# Interface edits in a minibinder against a Sulfolobaceae peptidase A2 protein

## The starting interface

The starting design is a helical minibinder of 76 residues, modelled with its first two helices against a surface formed mainly by strands of the target, a peptidase A2 domain-containing protein from Sulfolobaceae.

Target sequence: MSKERKNTDILVFPFSEIFGNKVPLIDIFIECPSIGSMIKMKGLIDTGSRYTLLDEEKALYCFNNLDSRYHDLAVINGALTKRYLIKIKLGNSELDVPVSLFSLHSLSLPVVPEIILGREDFLEKFIVTLYKSHFITIYLD

Starting binder sequence: MSKRAQKQAELLRILMIASKTAEKAKTNGRLRGLGEEAERVLLAIARAVNRGDDARVEELIAEQREVRARILASLN

This is the structural model for those sequences.
Amino acid sequence: MSKERKNTDILVFPFSEIFGNKVPLIDIFIECPSIGSMIKMKGLIDTGSRYTLLDEEKALYCFNNLDSRYHDLAVINGALTKRYLIKIKLGNSELDVPVSLFSLHSLSLPVVPEIILGREDFLEKFIVTLYKSHFITIYLD
Amino acid sequence: MSKRAQKQAELLRILMIASKTAEKAKTNGRLRGLGEEAERVLLAIARAVNRGDDARVEELIAEQREVRARILASLN
Repeated sequence: MSKERKNTDILVFPFSEIFGNKVPLIDIFIECPSIGSMIKMKGLIDTGSRYTLLDEEKALYCFNNLDSRYHDLAVINGALTKRYLIKIKLGNSELDVPVSLFSLHSLSLPVVPEIILGREDFLEKFIVTLYKSHFITIYLD
Repeated sequence: MSKRAQKQAELLRILMIASKTAEKAKTNGRLRGLGEEAERVLLAIARAVNRGDDARVEELIAEQREVRARILASLN
């Protein structure tokens, strides 16, 4: 007798090659009230970041009143920083993610992502695998 | 191992082979065009997987195999 088991959906993202670097970027969607829809963003998988960082210019484009989304304060890079709740969609999963705003162009990164996906507010919600530098898989529950 | 897990493992093996083939062909000046085509098909497979379009995934896997065969033939 077969047993019906809940299977996790899988998403697959090839690594991005930029200036000879293999970068673990995935596609996510973020709410963007200014245009009345979700927009696709490239998000960097970053296990070295505790918190999720959204590009400041992108946030200003999408949100007219971020203060209404205030969530809490976090210490990020030694500074007390406001976090805001925003809706993020990954495949068929939607979640409210606290994000801080940063000028991601000011970071010394080989690629400037639109959002940095951190551990506590994003990555820990999924099983994420890196198959060498070929592709990223994300298992959805 | 469930049938779904077996299908996922098979898909991942196909994607790994396709990624290696595309990467190798892209670094070969004679095969660069075919390598770029293989990469485009690989990206299309990933997108079809992510939207759950199983029929399109099968079509694209067949296309990936055709591009790979052209790459291998060009090595001879």

On binder helix 1, Q8, L12, L15 and M16 cover a patch made of target I10, V12, Y131, H134 and F135, while S19 hydrogen-bonds to target H134. Binder R4, E23 and K26 form salt bridges with target D9, K22 and E17, respectively. On helix 2, L43 and A46 rest on target P14, and N50 lies against target L11 and hydrogen-bonds to the backbone of target V12.

All structures and binding effects described here are computed, and none has been tested experimentally.

## Helix 1 and the end of helix 2

For the binder carrying R4->H/L12->W, predicted association with the target is strongly disfavored relative to the starting design. The candidate has no reliable bound position. Tryptophan may be too bulky for leucine's place against target I10 and F135, though removing the arginine that pairs with target D9 could also contribute.

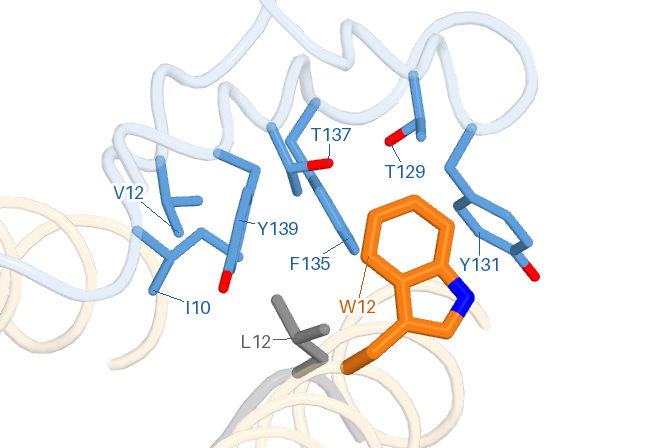
Binder L12->W near target I10, Y131 and F135, with the old side chain gray, the new one orange and target residues blue. Here and below, any dashes link polar atoms that lie close in one sampled model; the text goes by what most predictions agree on, which may be fewer bonds.

Checked in silico, R4->N/L12->M looks like a large upgrade and becomes the current lead. Binder N4 gives up the salt bridge and only grazes target T8, while M12 keeps target F135 and exchanges I10 for V12, Y131 and T137. Flexible methionine plausibly fits this surface better than branched leucine, but the two edits are not separated.

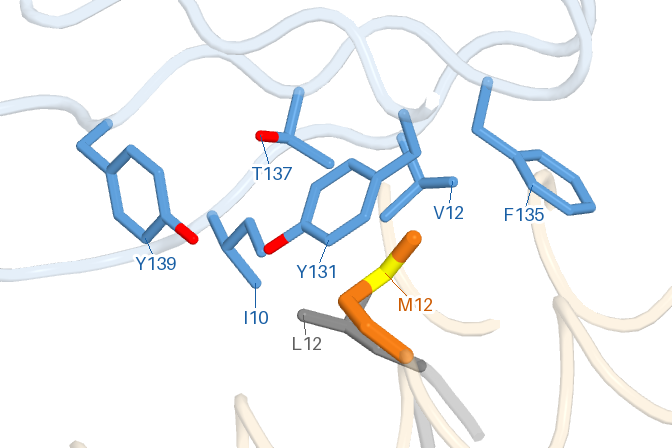
Binder L12->M among target V12, Y131, F135 and T137.

N50->Y makes predicted binding much weaker. No dependable placement emerges, suggesting that an aromatic ring cannot replace the small amide that hydrogen-bonds to the backbone of target V12.

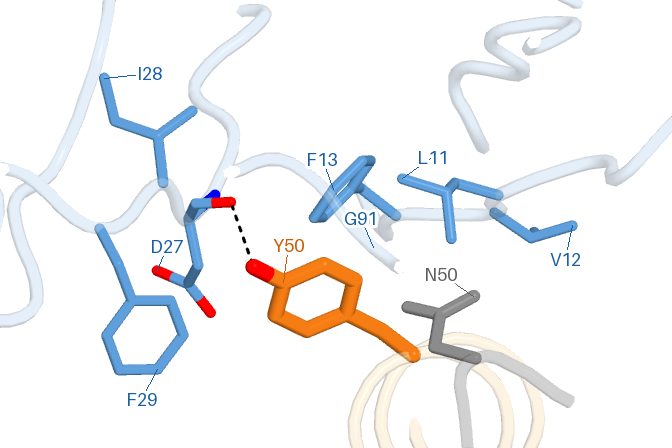
Binder N50->Y near target L11, V12 and F13.

Candidate K20->D behaves in the model as a greatly improved binder and is carried forward as the current lead. Lysine places a positive charge beside target K132, whereas aspartate forms a salt bridge with it and both touches and hydrogen-bonds to target Y131. Turning repulsion into attraction probably explains the gain, although packing elsewhere also rearranges.

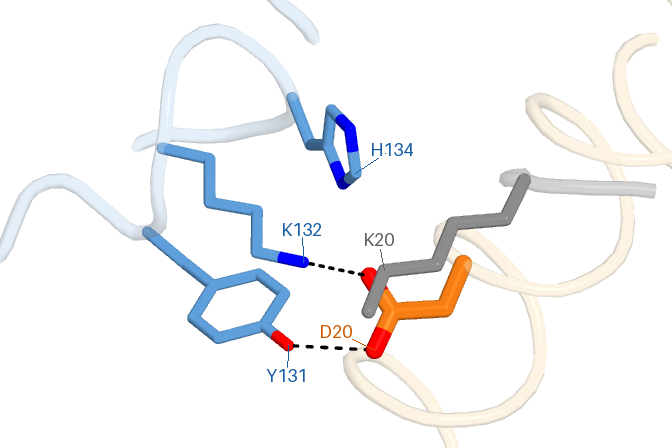
Binder K20->D beside target Y131, K132 and H134.

Per the model, M12->Q probably leaves recognition of the target intact, and the lead keeps methionine. Packing against target F135, T137 and Y139 gives way to hydrogen bonds with target T129, T137 and Y139. This hydroxyl-rich patch appears to accept either a polar or a nonpolar flexible chain.

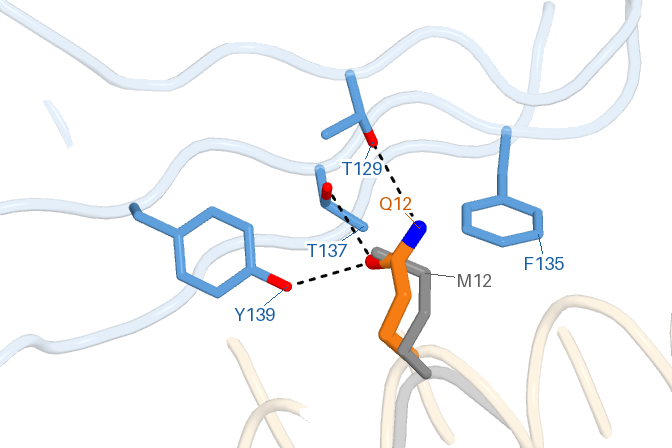
Binder M12->Q near target T129, T137 and Y139.

## The aromatic patch and the interface edges

V49->I/D54->P is predicted to be on par with the current lead and is not kept. On helix 2, the larger I49 settles against target I10 and V12, which valine only brushes, while P54 on helix 3 makes no lasting target contact. Binder N4 loses the hydrogen bond it makes to target D9 in the lead, perhaps offsetting the added packing.

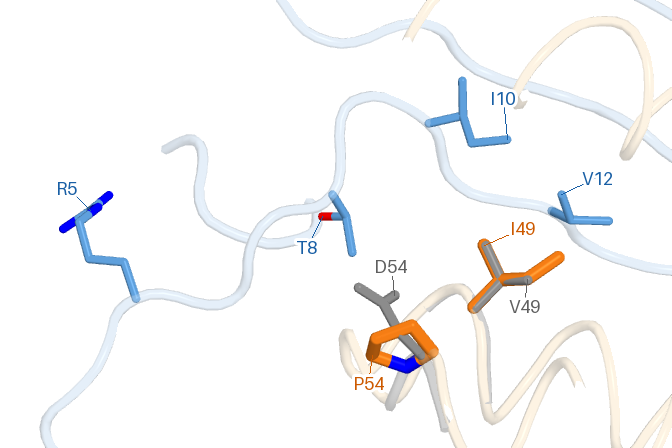
Binder V49->I/D54->P with target T8, I10 and V12.

With M16->Y/E23->H, modelled association is disfavored relative to the current lead. Binder Y16 retains methionine's partners, target Y131 and F135, and H23 makes fuller contact with target H134. The cost may lie elsewhere, since binder M12 loses target Y139 and binder A46 loses target P14.

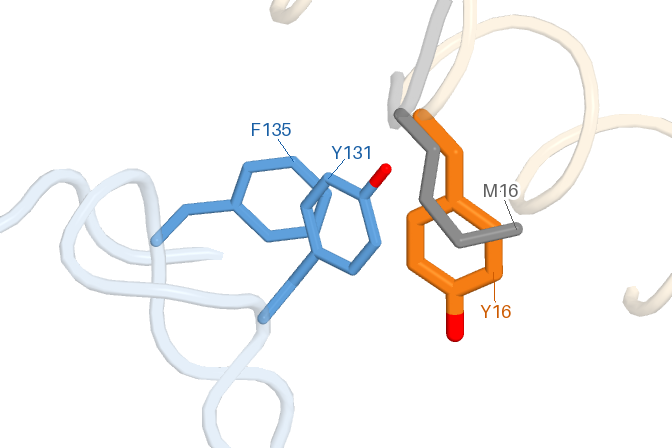
Binder M16->Y against target Y131 and F135.

In silico, D20->Q looks like a severe downgrade. Neutral glutamine only skims target K132 and H134, forfeiting both the salt bridge and the hydrogen bond to target Y131. Simply avoiding a positive charge here evidently does not match what aspartate offers.

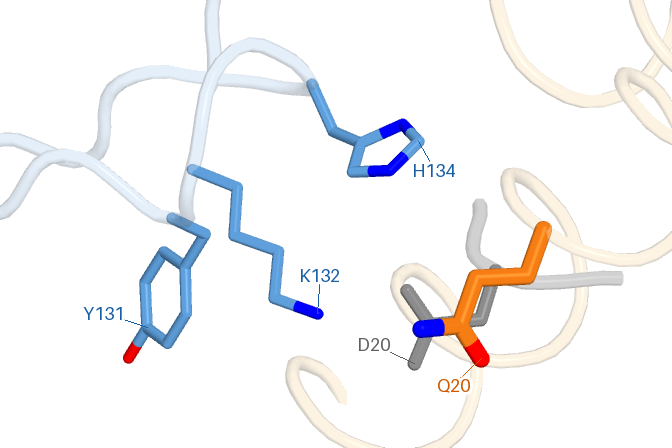
Binder D20->Q near target Y131, K132 and H134.

M16->I/D54->E makes essentially no difference to predicted binding, so the lead stands. Isoleucine preserves the nonpolar contact with target Y131 and F135. Binder E54 adds a salt bridge to target K6, but the pair of edits shows no net benefit.

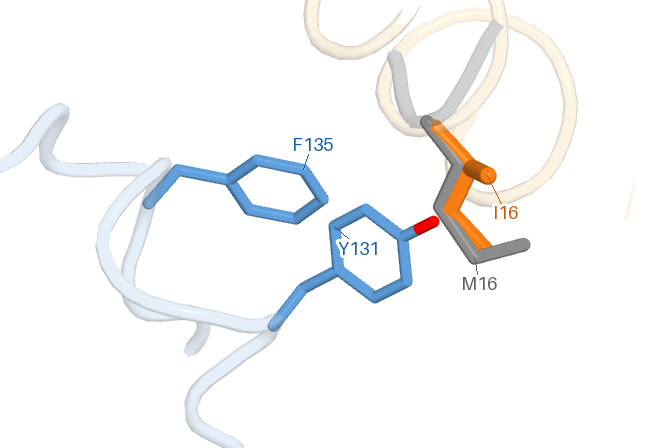
Binder M16->I against target Y131 and F135.

Candidate N4->D/Q8->M behaves computationally as a badly compromised binder, and it shifts on the target. Early in helix 1, D4 loses the hydrogen bond to target D9, and position 8 moves from target Y139 to I10. An acid near target D9 may be repelled, though either edit could drive the shift.

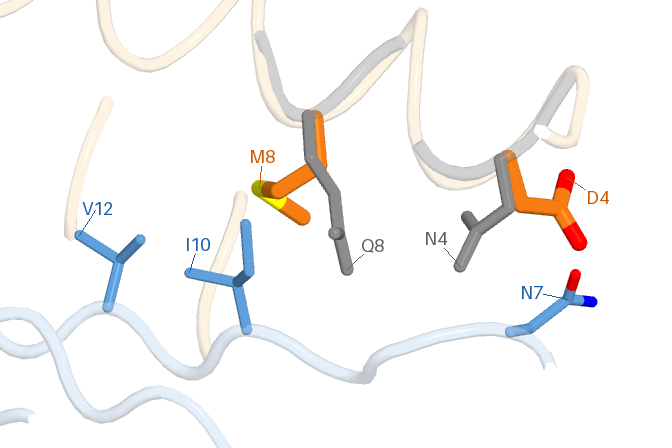
Binder N4->D/Q8->M near target N7, I10 and V12, with the old binder laid onto the new pose.

Per the model, M16->A/E23->K probably impairs recognition severely, leaving no trustworthy bound arrangement. Alanine may be too short to cover target Y131 and F135, and lysine may be repelled by target K22, the partner of binder E23 in the starting design.

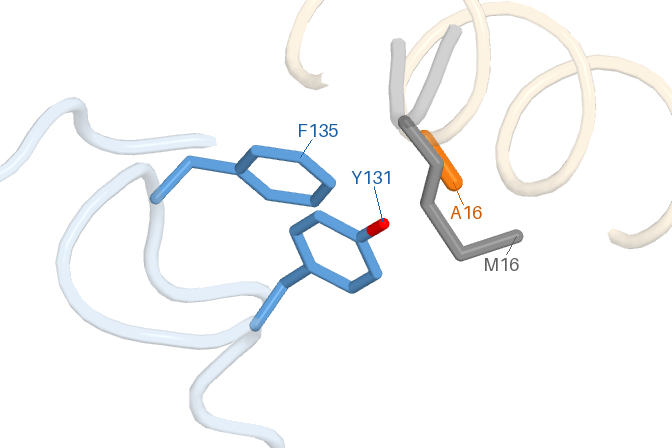
Binder M16->A beside target Y131 and F135.

## The target's V12 strand and H134 region

N50->H is predicted to give a far poorer binder than the current lead. Histidine leaves target L11 and the V12 backbone to touch target F13 and hydrogen-bond to D27. The binder shifts, and its M12 loses target F135 and Y139, suggesting that asparagine helps hold both helices in register.

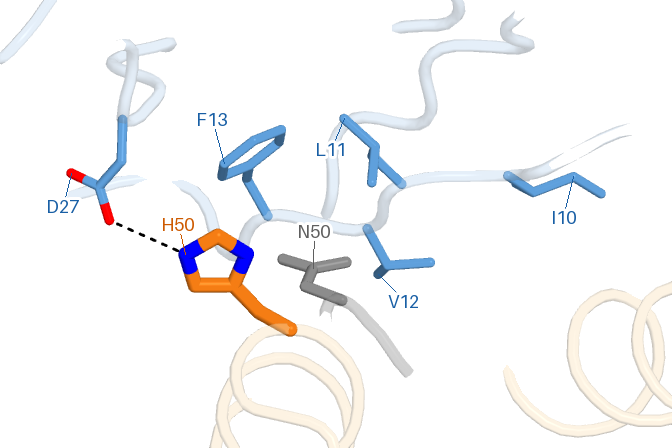
Binder N50->H near target L11, V12, F13 and D27.

For N4->H/N50->E, computed association is strongly disfavored relative to the current lead. Binder H4 still hydrogen-bonds to target D9, but E50 loses the backbone bond and sits near the like charge of target D27 in a shifted complex. Position 50 is the likelier cause, given the single edits there.

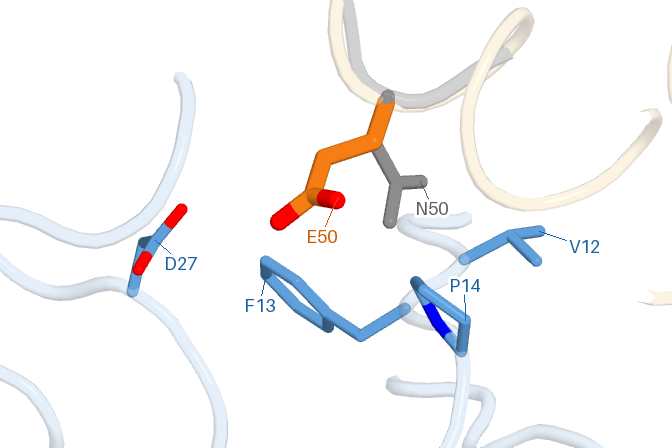
Binder N50->E near target V12, F13 and D27, with the old binder laid onto the new pose.

Checked in silico, S19->Y/D20->Q looks like a large downgrade. Binder Y19 stays against target H134 and F135 but switches its hydrogen bond from target H134 to K22. Binder Q20 again lacks aspartate's bonds to target Y131 and K132. Because that edit is very costly alone, the effect of tyrosine remains unclear.

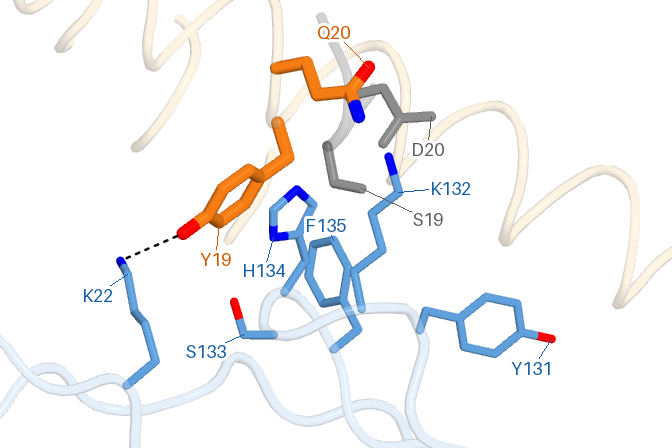
Binder S19->Y/D20->Q with target K22, Y131, K132 and H134.

M16->R/A46->F makes predicted binding stronger, and this candidate becomes the current lead. On helix 2, F46 keeps alanine's contacts with target V12 and P14 and also reaches F13 and F135. Binder R16 still lies against target Y131 and F135, while binder M12 loses target F135 and Y139. Wider nonpolar coverage by the new ring is a plausible explanation, but neither edit is tested alone.

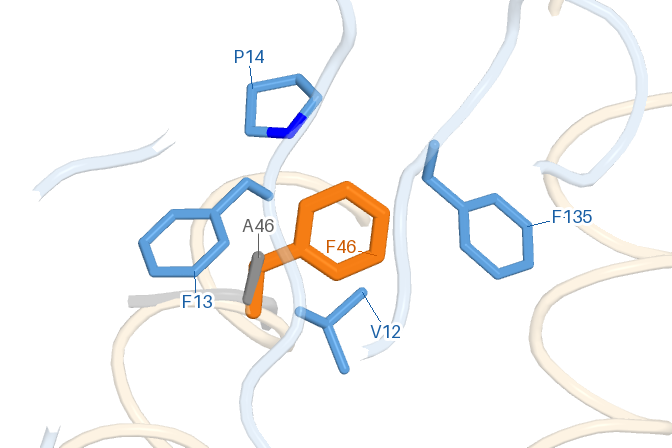
Binder A46->F among target V12, F13, P14 and F135.

## Contacts near the target's N-terminus

Candidate N4->Y/L15->I behaves in the model as roughly equivalent to the current lead and is not adopted. Binder Y4 drops the hydrogen bond to target D9, and I15 keeps target F135 but loses V12. Binder M12 regains target F135, which may compensate.

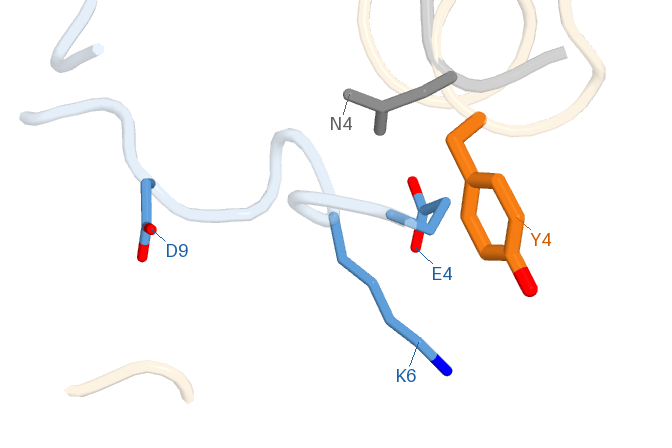
Binder N4->Y near target E4, K6 and D9.

According to the model, N50->W/G52->W probably impairs recognition greatly. The binder cannot be placed reliably. Bulky rings replace both the asparagine bonded to the target backbone and a loop glycine that grazes target T8, so lost hydrogen bonding, crowding or loop strain could each contribute.

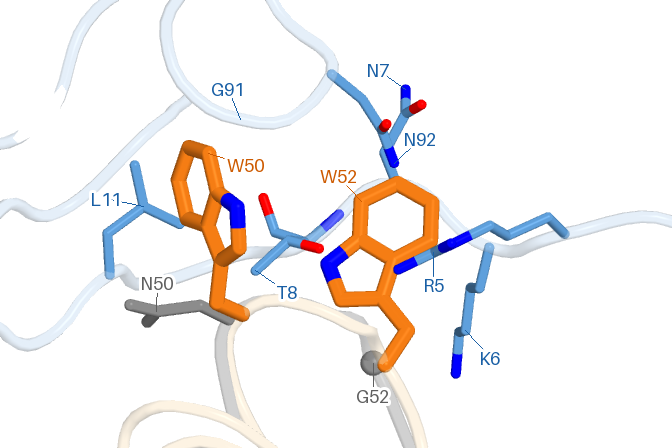
Binder N50->W/G52->W near target T8, L11 and G91, with the variant laid onto the earlier design's pose.

## The complete interface

The best design overall carries R4->N/L12->M/M16->R/K20->D/A46->F. It is predicted to bind far better than the starting design, and its interface is modelled with confidence.

Final binder sequence: MSKNAQKQAELMRILRIASDTAEKAKTNGRLRGLGEEAERVLLAIFRAVNRGDDARVEELIAEQREVRARILASLN

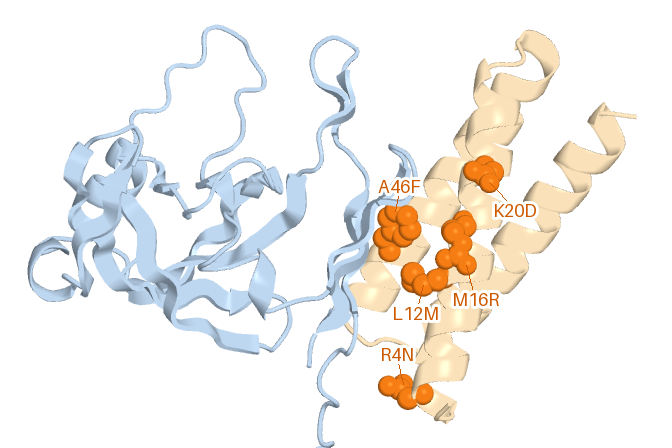
The final complex, with the target pale blue, the binder pale orange and side chains that differ from the start as orange spheres.

The predictions favor two polar anchors on the binder: aspartate at 20, pairing with target K132 and Y131, and asparagine at 50, bonding to the backbone of target V12. Between them they favor broad packing over target I10, V12, P14 and F135, supplied by binder Q8, L15, L43, F46 and V49, with S19 bonded to target H134. Binder position 12 suits a flexible methionine or glutamine. Position 16 appears to accept methionine, isoleucine or arginine against target Y131 and F135, and position 4 does not seem to need a salt bridge.

The predictions most clearly disfavor lysine or glutamine at binder position 20 and the larger replacements tried at 50. On the weaker evidence of paired edits, they also argue against tryptophan at 12, alanine or tyrosine at 16, and aspartate at 4, near target D9.